# Nanobody substitutions at the MunI interface

The target is regulatory protein MunI, from Candidatus Roizmanbacteria.

Target sequence: MKYKHTYGRLGKEISRIRKAKDISQDNLAVNCNIDRSYLSEIEEGKANPSLKILCNIADGLNIQISQLFINI

Starting nanobody, numbered sequentially along its chain: QVQLVESGGGSVQAGGSLRLSCAASGSVSSLKTKAWFRQAPGKGREGVAVIGRSITYADAVKGRFTISQDNAKNTLYLQMNSLKPEDTAMYYCAADSWEITADYGFEAELYLYWGQGTQVTVSS

Predicted starting complex, target first:
């Protein structure tokens, strides 16, 4: 239950940064070598992405991975 | 990957002008958003001007500062006119390979690449 809110906040921050940089889910998903549907689940807080996936997402967004956790 | 080096800082009397330069080197062909930030002693880093799809200025510098770029030289400029003591700060060049939308252009955490800063001091 606690971790459900954490995944929700993580997904919201990913979505916020992606939109702030005008990046589509399709484009980010291609850069991260994951399905767009999986990225959508991550952004909705419905997935449990590995650290490797999160590092790839941070690289695709051109940010430090710590920025993904600023609201956790 | 990308290196940013600022120059042109210094000391000037109020009402004077300075022009800052930021030379970009490395993998510079994909830089879509470039910005100037500044940080005064005891304050947080704040956005000054952004150039991407459009140009945005902080209210405090509108009409006095002009951001521009020379793509042939991979150089970003900040022309600062009518300088005031409150413009005293360390000025930083920042850039990113994504387009950062105008509403977010002053969020420093969105910029991957940063210069070392150049000091601007405006005496009364």
């Amino acid at each position: 239950m606690k971790y459900k809110h954490t995944y929700g906040r993580l997904g919201k921050e990913i979505s916020r940064i992606r939109k702030a940089k005008d990046i589509s889910q399709d484009n980010l998903a291609v850069n991260c070598n994951i399905d767009r549907s999986y990225l959508s689940e991550i952004e909705e807080g419905k997935a449990n992405p590995s650290l490797k996936i999160l590092c790839n997402i941070a690289d695709g967004l051109n940010i430090q991975i710590s920025q993904l956790f600023i609201n956790i | 990957q990308v290196q940013l080096v600022e120059s042109g800082g210094g000391s000037v009397q109020a009402g004077g002008s300075l022009r800052l330069s930021c030379a970009a080197s490395g993998s510079v062909s994909s830089l879509k958003t470039k910005a100037w930030f500044r940080q005064a002693p005891g304050k947080g880093r704040e956005g000054v001007a952004v150039i991407g799809r459009s140009i945005t200025y902080a209210d405090a510098v509108k009409g006095r500062f002009t951001i521009s770029q020379d793509n042939a030289k991979n150089t970003l400029y900040l022309q600062m006119n009518s300088l005031k003591p409150e413009d005293t700060a360390m000025y930083y060049c920042a850039a990113d390979s994504w387009e950062i939308t105008a509403d977010y252009g002053f969020e420093a955490e969105l910029y991957l690449y940063w210069g070392q800063g150049t000091q601007v001091t405006v005496s009364s």

All structures and effects described here come from computation, and none was measured by experiment.

## CDR3 and CDR2 against the target's helices and loops

Does the variant with S97L and E109W retain, exceed or fall short of the starting design's predicted binding? It falls short, so the starting design remains the current lead. In the binder's CDR3, Ser97 hydrogen-bonds to target Asn62, whereas leucine only rests against it. Tryptophan at 109 keeps contact with target Gln67 and reaches Ile17, but cannot replace the glutamate's salt bridge to Arg16. Binder Glu107 also loses its bridge to Arg16, and binder Leu110 leaves Ile17. The lost polar pairings may outweigh the added bulk, though neither substitution can be blamed alone.

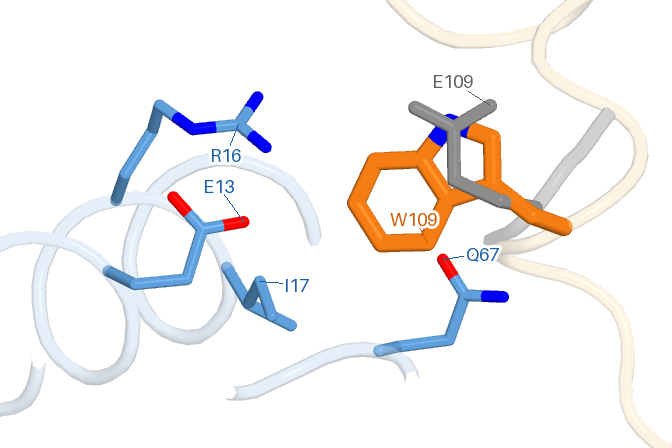
E109W is shown with target Glu13, Arg16, Ile17 and Gln67, with the old side chain gray, the new one orange and the target's residues blue. Each close-up shows one of several predicted models, with close polar atoms joined by dashes; a bond that most other predictions lack is treated as absent in the text.

Could you tell me whether R53P improves the binder's predicted affinity? No, it drops, and the current lead stays. Arg53, in CDR2, forms a salt bridge with Asp22 in a target loop, while proline makes no lasting contact. Binder Glu99 also ends up near Asp22, so an attraction seems to give way to repulsion between two acids.

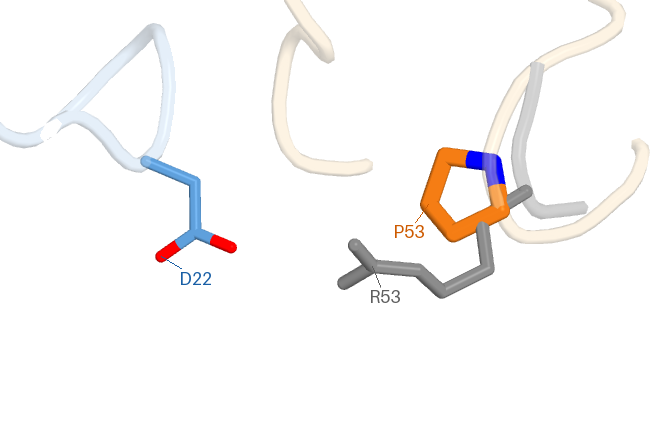
R53P is shown with target Asp22.

Does L112F make the modelled association less stable? No, it becomes more stable, and this variant becomes the current lead. Leu112, late in CDR3, lies against target Asn62. Phenylalanine keeps that contact and extends to Ile63 in the same loop. Covering a little more nonpolar surface may account for the gain.

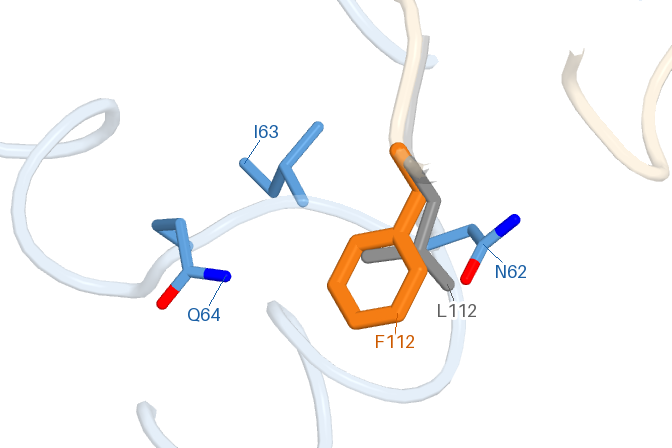
L112F is shown with target Asn62, Ile63 and Gln64.

Would you expect Y104T to help the binder engage the target? No, it is predicted to hinder engagement greatly, and is dropped. Tyr104 of CDR3 sits against Ala20 on a target helix. Threonine still touches Ala20 and even adds a hydrogen bond to its backbone, so the contacts alone do not explain the loss. The broad ring may cover this small residue better, or help hold CDR3 in shape.

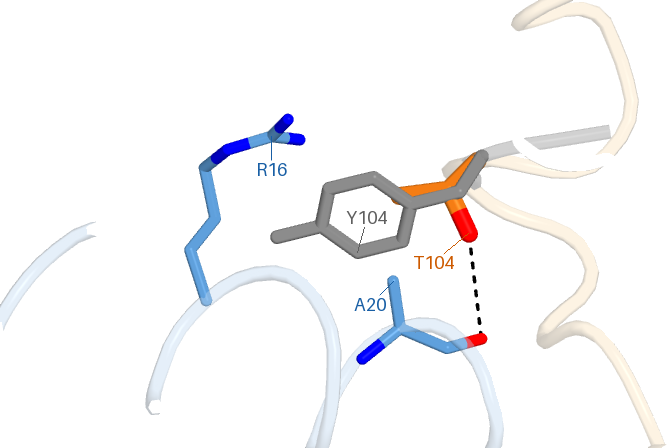
Y104T is shown with target Arg16 and Ala20.

E99M with F112K: keep or toss, on predicted binding? Keep; it improves, and the current lead now carries Met99 and Lys112. At binder position 99, glutamate and methionine both only graze target Ala20, Lys21 and Asp22. Lysine at 112 stays against target Asn62 but gives up Ile63. No new contact explains the gain. Removing a negative charge near Asp22 could help, but the two substitutions arrive together and their shares are unknown.

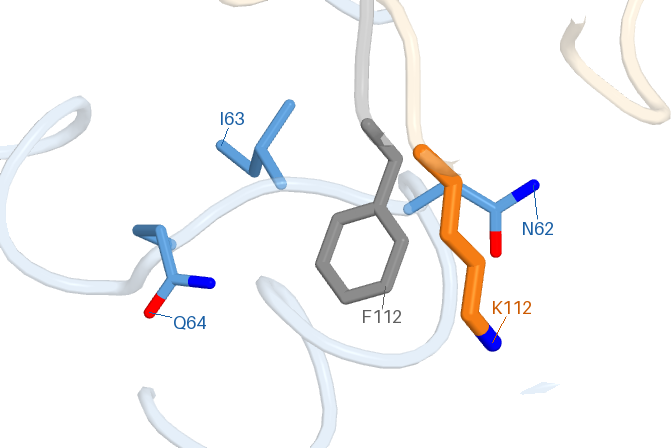
F112K is shown with target Asn62, Ile63 and Gln64.

Can you tell whether K112Q improves or worsens predicted binding? Neither; it looks about neutral, and the current lead keeps Lys112. Glutamine lies against target Asn62 as lysine does, and adds a hydrogen bond to it. That bond may merely replace one with water. The result also suggests that a positive charge is not needed at this binder position.

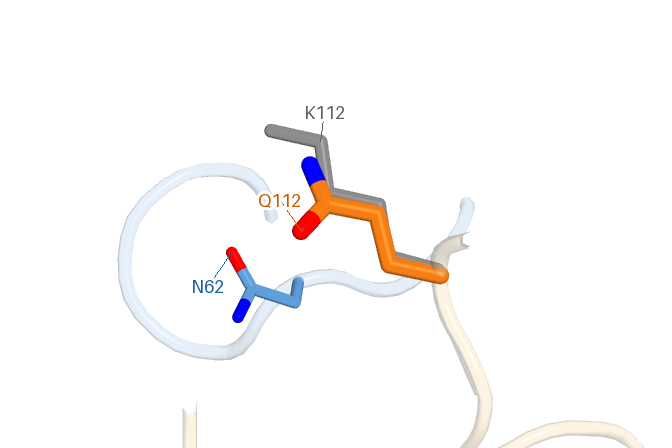
K112Q is shown with target Asn62.

## CDR3 around the target's Arg16, Lys21 and Asn62

Determine whether E107Y with L110I retains, exceeds or falls short of the current lead's predicted binding. It falls far short, and neither is adopted. Binder Glu107 forms a salt bridge with target Arg16, which tyrosine only brushes. Isoleucine at 110 keeps the leucine's contact and backbone hydrogen bond with target Lys21 but loses Ile17, and binder Ile100 also comes away from Lys21. Both charge pairing and nonpolar fit suffer, and this variant cannot separate their costs.

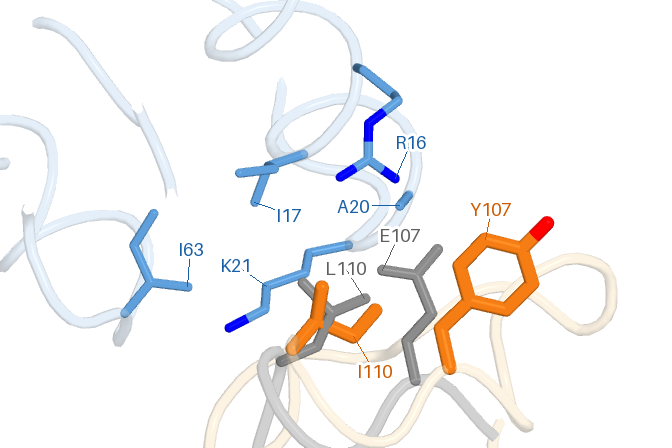
L110I and E107Y are shown with target Arg16, Ile17, Ala20, Lys21 and Ile63.

Do W98A and Y104W together improve predicted affinity? No, it drops sharply, and the pair is discarded. In the current lead, Trp98 lies against target Lys21, Ile23 and Asn62 and hydrogen-bonds to the backbone of Gly60, while Tyr104 covers target Ala20. The variant cannot be placed reliably on the target, so its contacts are unknown. Alanine probably leaves a gap where the indole ring sat, but the larger ring at 104 could also interfere.

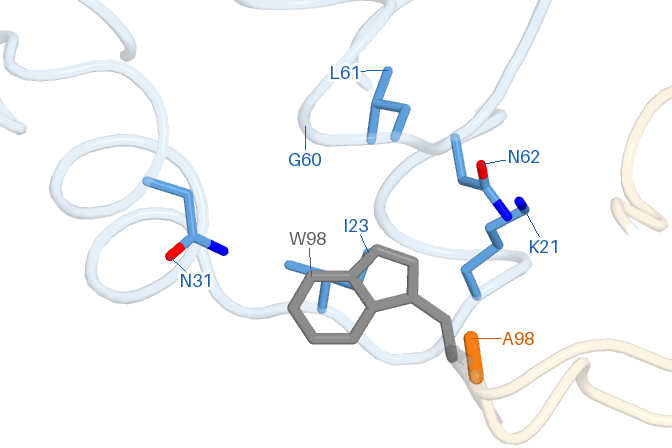
W98A is shown with target Lys21, Ile23, Asn31, Gly60, Leu61 and Asn62.

Does S97P make the computed association less stable? Yes, much less stable, so Ser97 stays. Proline touches target Asn62 but cannot make the serine's hydrogen bond, the same bond that leucine lost earlier. A small polar side chain seems to suit this spot. Proline also restricts the backbone, which may be costly right beside binder Trp98.

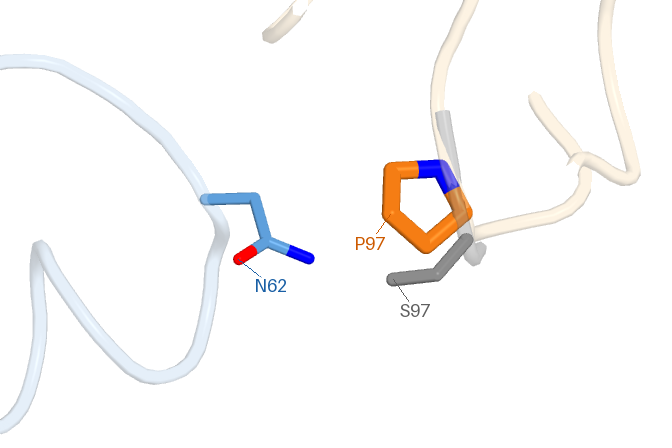
S97P is shown with target Asn62.

Would you expect L110M with K112Q to help the binder engage the target? No, the pair is predicted to hinder engagement, and the current lead stands. Methionine at 110 keeps the leucine's contacts with target Ile17 and Lys21, including the backbone hydrogen bond, and adds Ala20. Glutamine at 112 again hydrogen-bonds to target Asn62. Since K112Q alone is about neutral, L110M is the likelier cause. The contacts do not show why, though a more flexible side chain may fit less snugly.

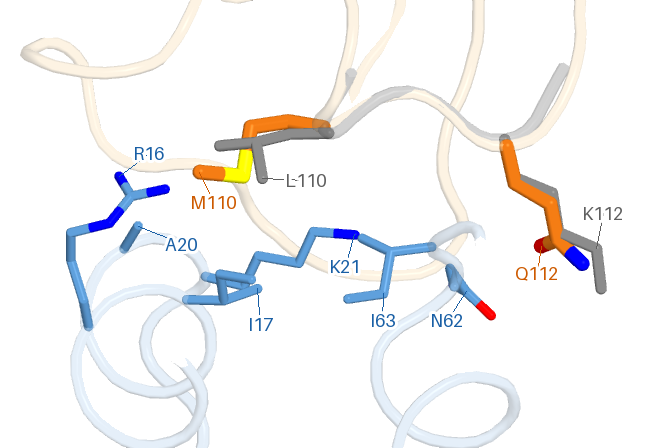
L110M and K112Q are shown with target Arg16, Ile17, Ala20, Lys21, Asn62 and Ile63.

W98G with M99V: keep or toss, on predicted binding? Toss; it worsens greatly, and the model finds no dependable arrangement for the complex. Glycine removes the whole side chain that spans target Lys21, Ile23 and Asn62, and loosens the binder's backbone. Valine replaces a methionine that only skims the target. The loss of Trp98 is the more plausible cause, although this pair does not isolate it.

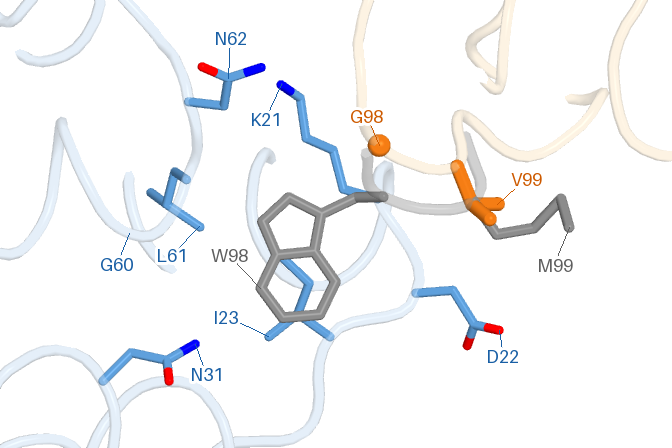
W98G and M99V are shown with target Lys21, Asp22, Ile23, Asn31, Gly60, Leu61 and Asn62.

Can you tell whether E107D improves or worsens predicted binding? It worsens it, and Glu107 is retained. Aspartate has the same charge as glutamate but is one methylene shorter, and the salt bridge with target Arg16 dwindles to a glancing contact. The binder apparently needs reach as well as negative charge here. Tyrosine, long but uncharged, also fails to make the bridge.

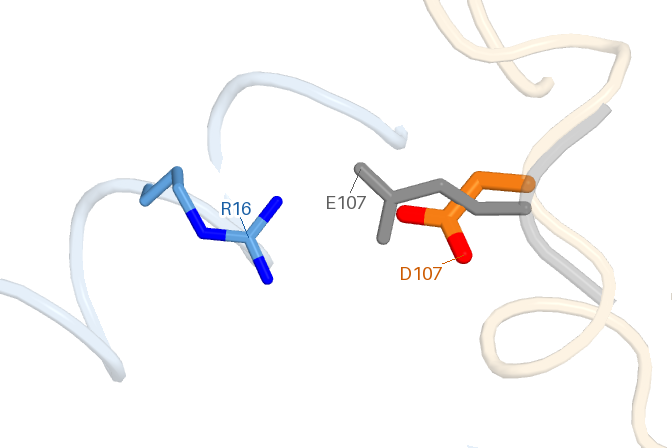
E107D is shown with target Arg16.

Determine whether W98Q with E107Y retains, exceeds or falls short of the current lead's predicted binding. It falls far short and is set aside. Glutamine at 98 preserves the tryptophan's contacts, including the hydrogen bond to target Gly60, and adds contact with Leu61 and a hydrogen bond to Lys21. Tyrosine at 107 again forfeits the bridge to target Arg16. Either substitution could be costly: one removes a charge pair, and the other puts a slim polar chain where a broad ring lay.

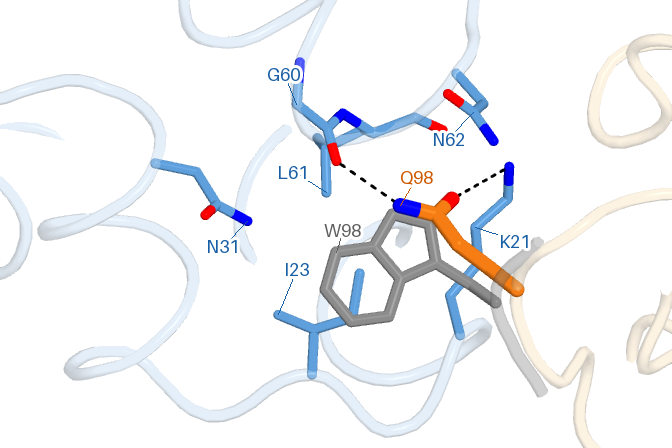
W98Q is shown with target Lys21, Ile23, Asn31, Gly60, Leu61 and Asn62.

## The binder residues surrounding target Lys21 and Asp22

Could you tell me whether R53K with D96T improves predicted affinity? No, it falls steeply, and the current lead is unchanged. Binder Arg53 pairs with target Asp22, and Asp96 of CDR3 pairs with target Lys21, so two opposite charges meet two neighboring target residues. Threonine removes one charge, while lysine keeps the other with a different reach and shape. Disturbing both bridges may explain the result, but the variant's placement is too uncertain to show what survives.

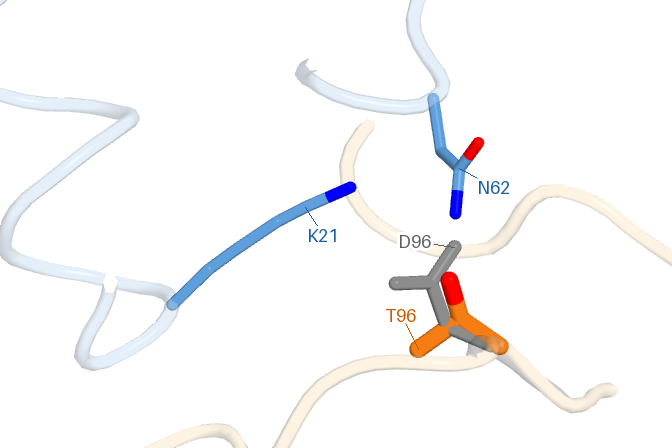
D96T is shown with target Lys21 and Asn62, with the variant laid onto the earlier design's pose.

Does W98N make the modelled association less stable? Yes, far less stable, and Trp98 stays. Asparagine still touches target Lys21 and Ile23 but loses Asn62 and the hydrogen bond to Gly60. Binder Ile100 also loses contact with Lys21. This variant isolates position 98, and suggests that the large indole both spans the site and supports its neighbors, in line with the earlier paired substitutions there.

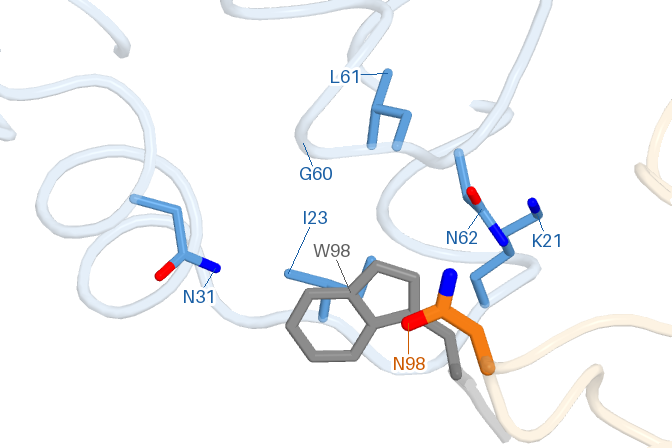
W98N is shown with target Lys21, Ile23, Asn31, Gly60, Leu61 and Asn62.

Would you expect L110I on its own to help the binder engage the target? No, it is predicted to hinder engagement severely, and is not adopted. This time isoleucine keeps the leucine's contacts with target Ile17 and Lys21 and the backbone hydrogen bond, so lost contacts offer no explanation. Branching closer to the backbone may spoil the fit against the helix. This substitution could by itself account for much of the earlier loss with E107Y.

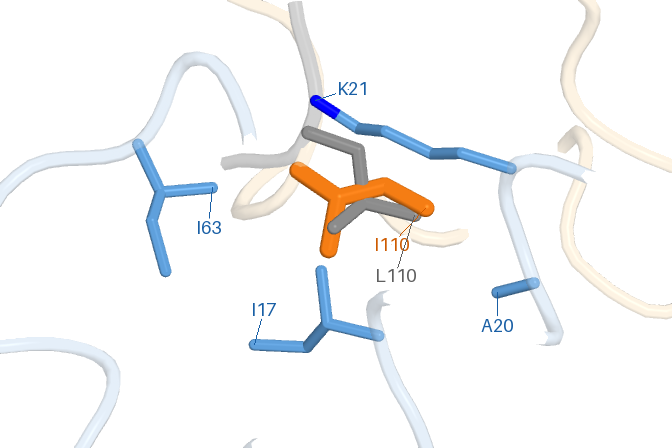
L110I is shown with target Ile17, Ala20, Lys21 and Ile63.

I100M: keep or toss, on predicted binding? Toss; it worsens greatly. Both isoleucine and methionine at this CDR3 position lie against target Lys21, but with methionine, binder Leu110 no longer packs against that lysine. The two binder residues seem to fit around the lysine's hydrocarbon stem as a unit, so reshaping one can displace the other.

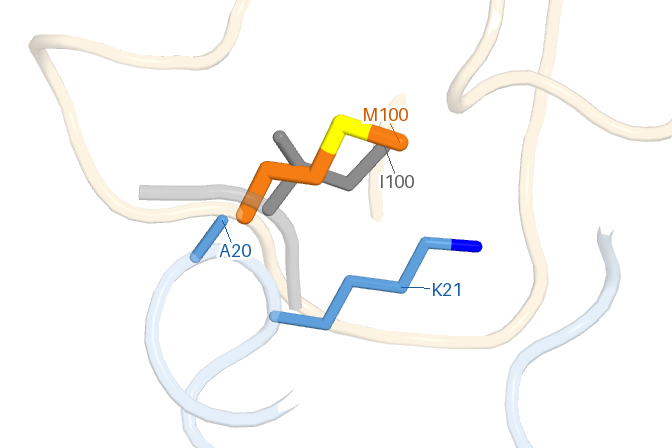
I100M is shown with target Ala20 and Lys21.

Can you tell whether L110W improves or worsens predicted binding? It worsens it greatly, and Leu110 stays. Leucine fits against target Ile17 and Lys21, whereas the tryptophan variant yields no trustworthy model of the complex. The ring may simply be too large. Since isoleucine and methionine also fare worse, shape seems to matter here beyond hydrophobicity.

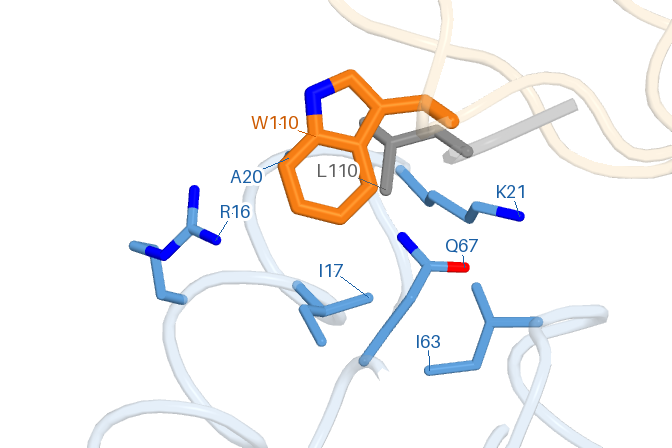
L110W is shown with target Arg16, Ile17, Ala20, Lys21, Ile63 and Gln67.

## What this target asks of a binder

The best design overall differs from the start by E99M and L112K, the latter reached through phenylalanine. Its predicted binding is far better than the starting design's, and its interface is modelled with confidence.

Final sequence: QVQLVESGGGSVQAGGSLRLSCAASGSVSSLKTKAWFRQAPGKGREGVAVIGRSITYADAVKGRFTISQDNAKNTLYLQMNSLKPEDTAMYYCAADSWMITADYGFEAELYKYWGQGTQVTVSS

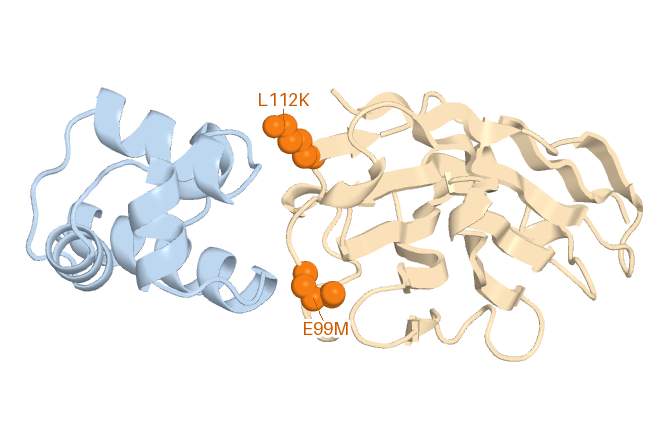
The whole final complex is shown with the target pale blue, the binder pale orange and the side chains that differ from the start as orange spheres.

The predictions favor a closely fitted CDR3 around target Lys21. In the binder, that means a large aromatic residue at Trp98, which also reaches the target's Gly60 backbone, and the particular aliphatic shapes of Ile100 and Leu110. Tyr104 is preferred to a small polar residue over target Ala20. Binder Thr101 hydrogen-bonds to that alanine's backbone, but is never varied.

Around this center, the predictions favor complementary charges with enough reach: binder Arg53 for target Asp22, and binder Glu107 for target Arg16. Binder Asp96 pairs with target Lys21, though it is never changed alone. A small hydrogen-bonding side chain, Ser97, suits target Asn62. Binder Glu109 touches target Gln67 in the final design but no longer bridges to Arg16, so that bridge appears dispensable.

The room for change lies at binder positions 99 and 112, where the predictions favor uncharged methionine together with lysine, and glutamine serves about as well as the lysine. They argue against shrinking Trp98 or Tyr104, reshaping Ile100 or Leu110, shortening Glu107, and placing proline at 53 or 97. An extra hydrogen bond or a chemically conservative substitution is no assurance of better predicted binding on this surface.